Researcher: The target is a coiled coil domain-containing protein from Cyanobacteriota, possibly just one domain of it: MTLQNEKRQVYQDKVKAQLDKFNAQIDEMKAKANQAKADTALEYNNKLEEIYTKRDAAQAKLEELQKASEQAWGEMQVGFEKAWKELNTAFESAVAKLK

The starting design is a 69-residue minibinder: SERLERLLAKLQVEEARVKSIVVSLQAQGKTEDPAFKMYFAQLESTQKEVRQTKIMTRKAKEAEAAAAQ

Folding the sequences together gives this model.
């Protein structure tokens, strides 16, 4: 495995761990949403659905990154970073709303 | 994957129908009504099935494409 391939693997391992940690944070948010008042329950559901959708998109991009050729890897990394940013934005929006 | 695509389409129709009921009940102020709680739980269950079916459909298509090589 070349040094460049080792660096790509380290990046992939890091972002996988970050996504796993994020899944735990989403689970905690879901648990709090289950305790939400009925009059805000749909609002929480809308925010959680946006988060779940973006989480699944980020996961799909990570899987693409892990399978990418050396030639495509950089483009796939850009796609993952965009999906990751969108997920974090959606999560921060939901946290602000659910306070 | 045609079977999964048909299932996904059916689930998405059901999701939209149940969500419209939940939205309507909330707009009527009936969020404490047992019907609201029932349809909200159904919406959450259907949404989960949609997300899981989307993942299964994507992976089935990837496997089909790989097999066609």
């Amino acid at each position: 495995m070349t040094l460049q391939n080792e660096k790509r693997q380290v990046y992939q391992d890091k972002v996988k761990a970050q996504l796993d940690k994020f899944n735990a944070q989403i689970d905690e948010m879901k648990a709090k949403a289950n305790q939400a008042k009925a009059d805000t329950a749909l609002e929480y559901n809308n925010k959680l659905e946006e988060i779940y959708t973006k989480r699944d998109a980020a996961q799909a991009k990570l899987e693409e990154l892990q399978k990418a050729s050396e030639q495509a890897w950089g483009e796939m990394q850009v796609g993952f970073e965009k999906a990751w940013k969108e997920l974090n934005t959606a999560f921060e929006s939901a946290v602000a709303k659910l306070k | 994957s045609e079977r999964l695509e048909r299932l996904l389409a059916k689930l998405q129709v059901e999701e939209a129908r149940v969500k419209s009921i939940v939205v309507s009940l909330q707009a009527q102020g009936k969020t404490e009504d047992p019907a609201f709680k029932m349809y909200f739980a159904q919406l959450e269950s259907t949404q989960k099935e949609v997300r899981q079916t989307k993942i299964m459909t994507r992976k089935a298509k990837e496997a089909e494409a790989a097999a066609a090589q």

What does the site look like?

Modeller: It is a helical surface running from target Lys30 to Lys67. Ala38, Ala41 and Leu42 form a nonpolar patch, followed by polar Asn45 and Asn46, then a largely charged stretch including Glu49, Arg55 and Glu63. The binder meets it with two helices and their connecting loop. Every structure and binding outcome here comes from computational prediction, not measurement.

Researcher: Binder Gln26, in the first helix, rests against target Leu42. What does Q26E do?

Modeller: Predicted affinity is lower. Glu26 still touches Leu42, but binder Phe40 loses its contact with that leucine, while binder Phe36 picks up target Ala41. A negative charge may sit poorly beside a nonpolar patch and the target's acidic Asp39.

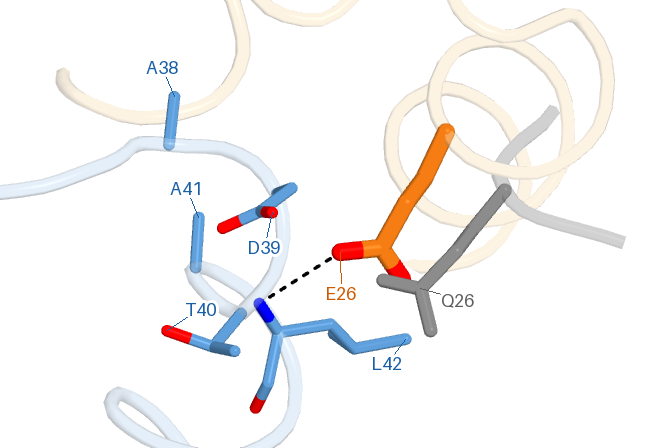
Q26E near target Asp39, Ala41 and Leu42, with the old side chain gray, the new one orange and target residues blue. Here and below, any dashes link polar atoms that lie close in one sampled model; a bond that most other predictions lack is treated as absent in the text.

Researcher: In the second helix, binder Gln47 hydrogen-bonds to target Asn45 and lies against Glu49. How about Q47K?

Modeller: Computed binding goes down sharply, and no reliable bound arrangement emerges. Lysine might seem a good partner for Glu49, but the position probably suits a shorter, neutral amide that can both donate and accept hydrogen bonds.

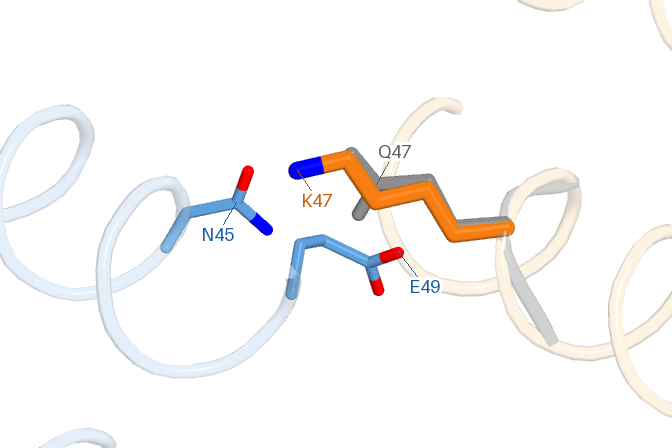
Q47K overlaid on the parent pose, beside target Asn45 and Glu49.

Researcher: Binder Arg51 forms a salt bridge with target Glu49 and leans on Tyr52, though it is close to the like-charged Arg55. What happens with R51L?

Modeller: It is strongly disfavored by the calculation, which cannot place the binder with confidence. Leucine removes the possible repulsion but also the salt bridge, which seems to matter more.

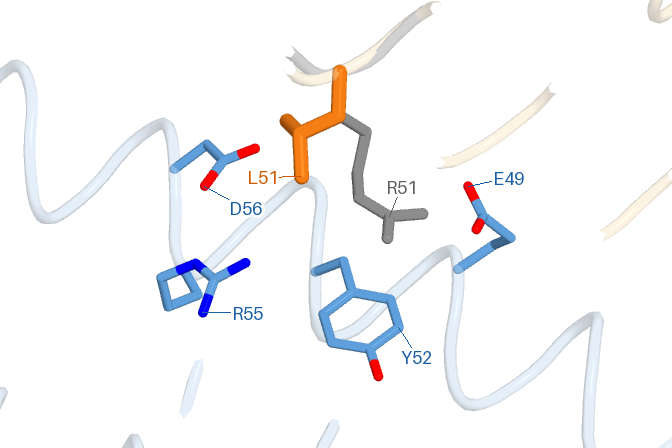
R51L overlaid on the parent pose, with target Glu49, Tyr52, Arg55 and Asp56.

Researcher: And Q26R/Q47K, replacing the binder glutamines that touch target Leu42 and the Asn45 and Glu49 pair?

Modeller: Predicted affinity is much lower, with no dependable pose. Q47K does that alone, so this variant says little about Arg26.

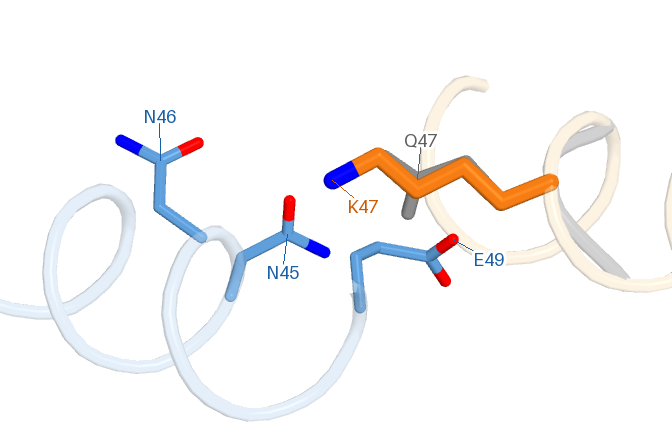
The Q47K edit of this variant overlaid on the parent pose, near target Asn45, Asn46 and Glu49.

Researcher: Binder Gln52, in the second helix, has no consistent contact with the target. What about Q52R?

Modeller: The calculation favors it, and Q52R joins the parent sequence. Arg52 makes no stable contact either, so the interface does not explain the gain. An effect on the binder's own helix or overall charge is possible.

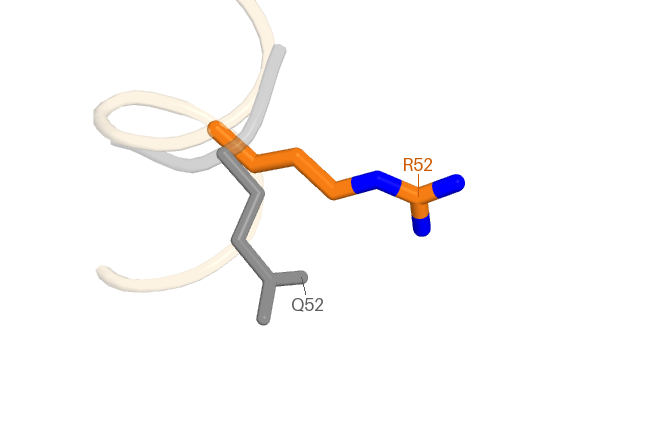
Q52R, with no target residue close enough to be drawn.

Researcher: How does Q47R fare, at the binder glutamine that meets target Asn45 and Glu49?

Modeller: Computed binding goes down. Arg47 hydrogen-bonds to both Asn45 and Asn46 and still lies against Glu49. Binder Glu44 also gains a bond to Asn45, and binder Glu15 is no longer close to the like-charged Glu49. However, binder Lys19 loses its bond to Asn46. The longer side chain may disturb an existing polar network, so extra hydrogen bonds need not mean a better fit.

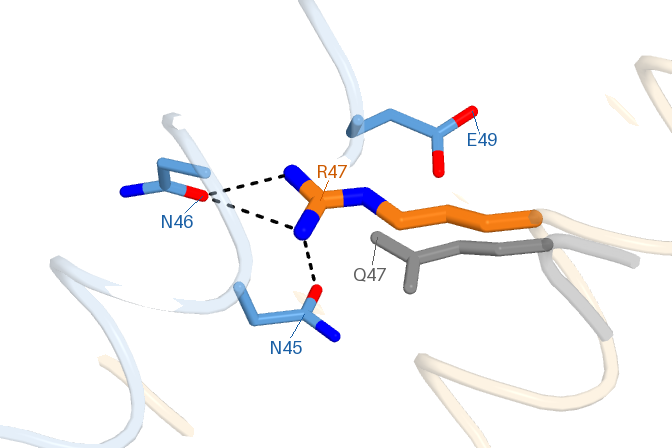
Q47R with target Asn45, Asn46 and Glu49.

Researcher: Binder Leu43 only grazes target Asn45, while binder Arg51 pairs with Glu49 and touches Tyr52. What does L43R/R51E give?

Modeller: The pair is predicted to be very damaging, leaving the binding mode uncertain. Glu51 would put a negative charge near target Glu49 and Asp56, a plausible cause, but its effect cannot be separated from that of Arg43.

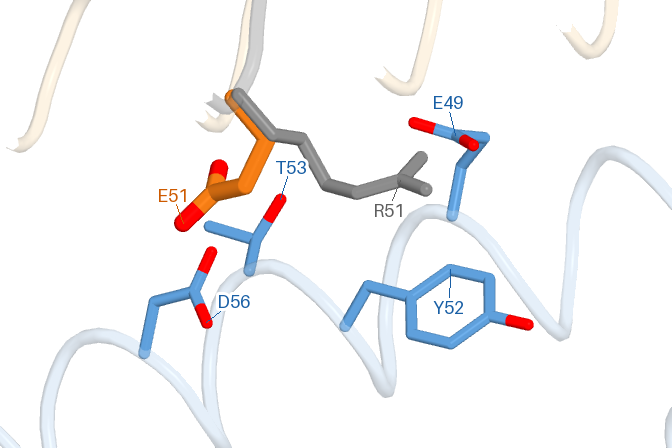
R51E overlaid on the parent pose, with target Glu49, Tyr52, Thr53 and Asp56.

Researcher: Take Q26H/L43M, where binder Gln26 sits on target Leu42 and binder Leu43 brushes Asn45. How does that compare?

Modeller: Predicted affinity is higher, and both edits enter the parent sequence. His26 keeps the Leu42 contact and adds a hydrogen bond to the backbone of target Asp39. Met43 settles against both Leu42 and Asn45. A ring with polar nitrogens and a flexible nonpolar chain plausibly cover this patch more fully, though neither edit can be credited alone.

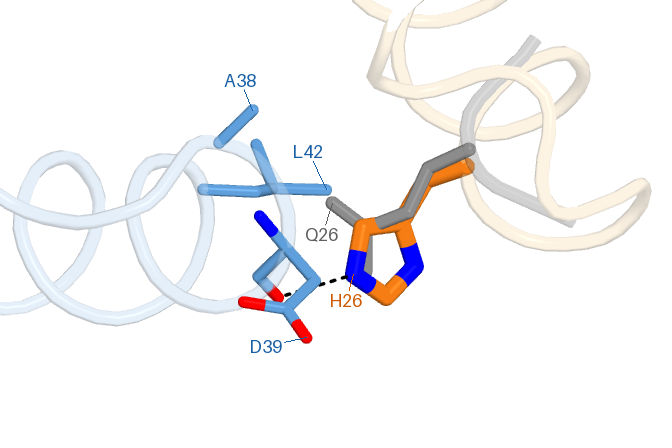
Q26H with target Ala38, Asp39 and Leu42.

Researcher: What if R51W replaces the binder arginine that bridges to target Glu49 and rests on Tyr52?

Modeller: Computed binding falls steeply. Trp51 hydrogen-bonds to Glu49 and contacts target Tyr52, Thr53 and Asp56, but it cannot form a salt bridge. Further along, binder Arg58 leaves target Ala60 and pairs with Asp56. Binder Glu62 loses a salt bridge to target Lys67 and ends up near the like-charged Glu63. The bulky ring probably shifts this end of the helix.

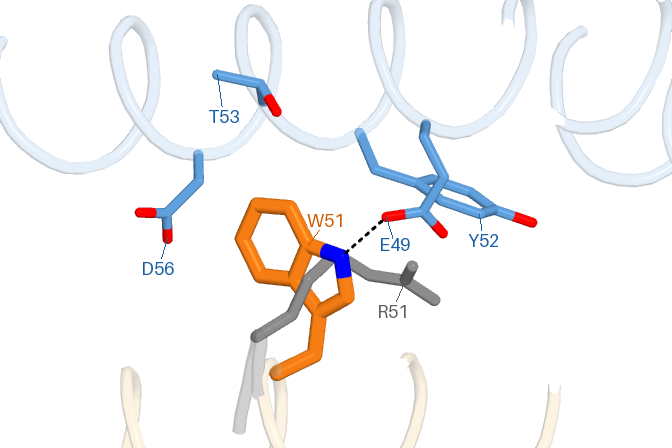
R51W with target Glu49, Tyr52, Thr53 and Asp56.

Researcher: Binder Arg58, late in the second helix, lies on target Ala60 and forms a salt bridge with Glu63. What about R58Q?

Modeller: That variant is disfavored by the calculation. Gln58 holds no lasting contact, and far away, binder Val22 and Thr31 lose touch with target Leu42 and Asp39, respectively. The charge pair may help seat the whole binder.

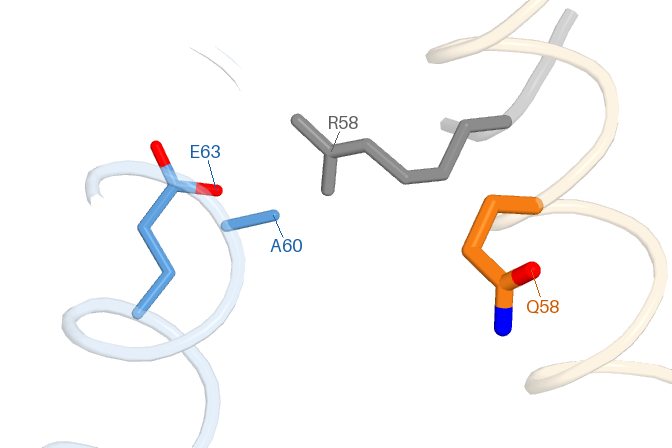
R58Q with target Ala60 and Glu63.

Researcher: Binder Phe36, early in the second helix, makes only glancing contact with target Ala38. What is the result of F36V?

Modeller: Predicted affinity is lower. Val36 has no regular contact with the target, and binder His26 loses its bond to the Asp39 backbone. The phenylalanine may support the binder's shape around the loop.

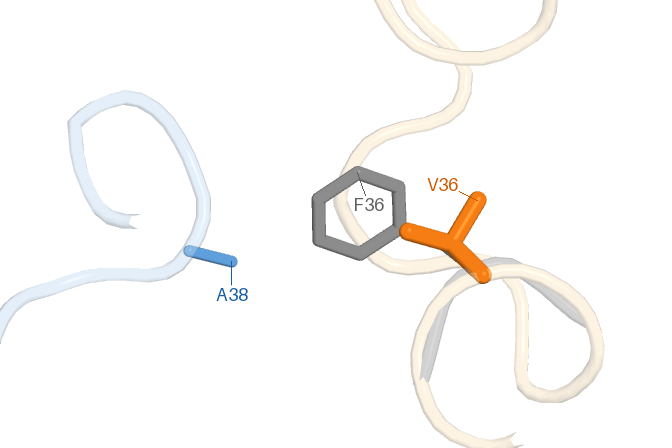
F36V with target Ala38.

Researcher: And R58W, in place of the binder arginine touching target Ala60 and Glu63?

Modeller: It is predicted to be damaging. Trp58 keeps Ala60 and both touches and hydrogen-bonds to target Glu64, but the Glu63 salt bridge is gone. Together with R58Q, this suggests that neutral contacts do not make up for the charge.

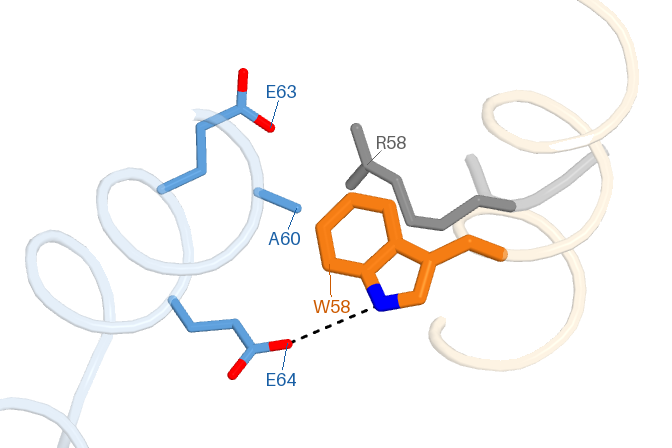
R58W with target Ala60, Glu63 and Glu64.

Researcher: What does F36P do at the binder's light contact with target Ala38?

Modeller: Computed binding drops a long way, and the complex has no well-defined pose. Like valine, proline removes the aromatic ring. It also lacks a backbone NH and may distort this part of the helix, which could explain the larger loss.

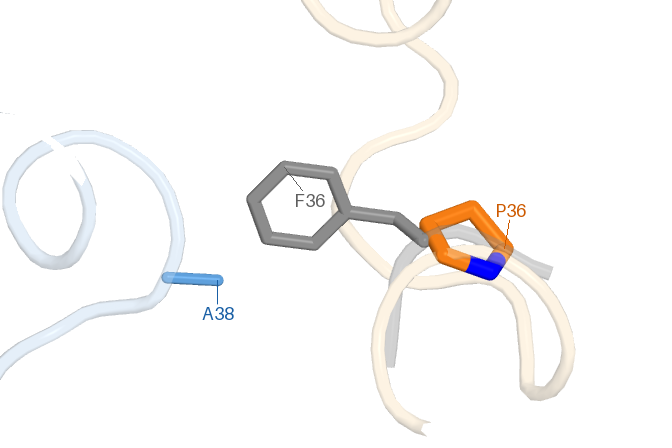
F36P overlaid on the parent pose, beside target Ala38.

Researcher: Binder Phe40 lies across target Ala41, Leu42 and Asn45. How does F40A come out?

Modeller: Predicted affinity is far lower, with no trustworthy placement of the binder. A methyl group cannot fill the space of a phenyl ring, so the nonpolar center of the interface probably goes unfilled.

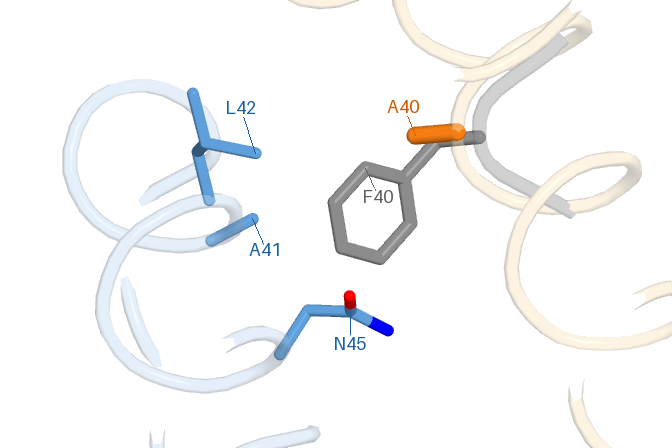
F40A with target Ala41, Leu42 and Asn45.

Researcher: What about R51I, at the binder arginine that meets target Glu49 and Tyr52?

Modeller: The calculation heavily disfavors it and settles on no clear pose. Every replacement at this position removes the positive charge and fares badly, pointing to the Glu49 salt bridge as a likely anchor.

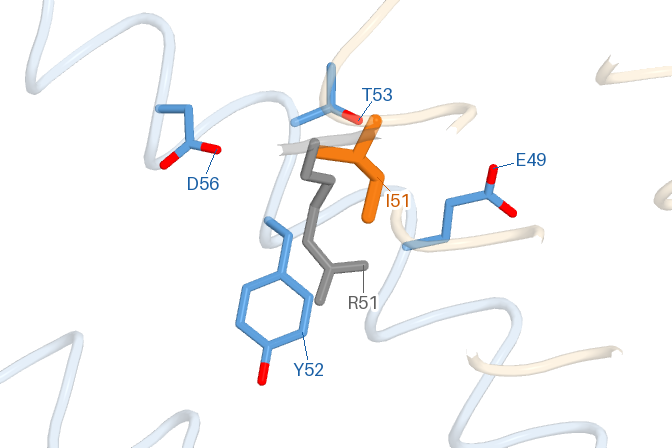
R51I with target Glu49, Tyr52, Thr53 and Asp56.

Researcher: Binder Lys59 just skims target Glu63. What happens with K59S?

Modeller: Computed binding goes down. Ser59 makes no persistent contact, and binder Thr31 loses its contact with target Asp39. Lysine may offer loose electrostatic attraction or favor the helix more than serine does, but the contacts do not settle the cause.

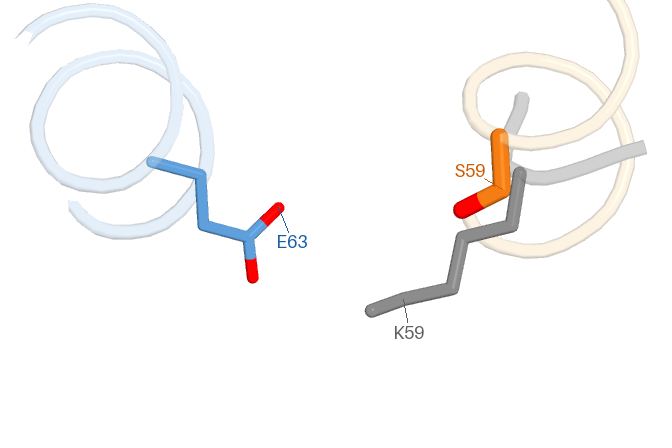
K59S with target Glu63.

Researcher: Which design is best overall?

Modeller: The one carrying Q26H/L43M/Q52R. Its predicted affinity is much higher than that of the starting design, and its interface is modelled with confidence. Its sequence is: SERLERLLAKLQVEEARVKSIVVSLHAQGKTEDPAFKMYFAQMESTQKEVRRTKIMTRKAKEAEAAAAQ

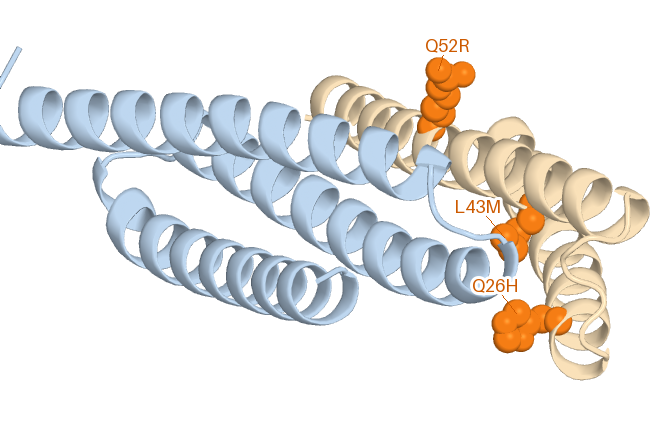
The final complex, with the target pale blue, the binder pale orange and side chains that differ from the start as orange spheres.

Researcher: What does this target want from a binder?

Modeller: The predictions favor close cover of target Ala41, Leu42 and Asn45, with a large nonpolar side chain at binder Phe40, flanked by Val22 and the His26 and Met43 pair. In the polar middle, they favor neutral Gln47 against target Asn45, with binder Lys19 left to bond to Asn46. Beyond that, they favor binder Arg51 and Arg58 facing target Glu49 and Glu63, while binder Glu44 and Glu62 pair with target Lys30 and Lys67 at the ends. Binder Phe36, Arg52 and Lys59 are also preferred, despite little or no direct contact.

They disfavor an acid at binder position 26, long positive side chains at 47, smaller residues at 36 or 40, and loss of positive charge at 51, 58 or 59, even when the replacement at 51 or 58 makes new contacts.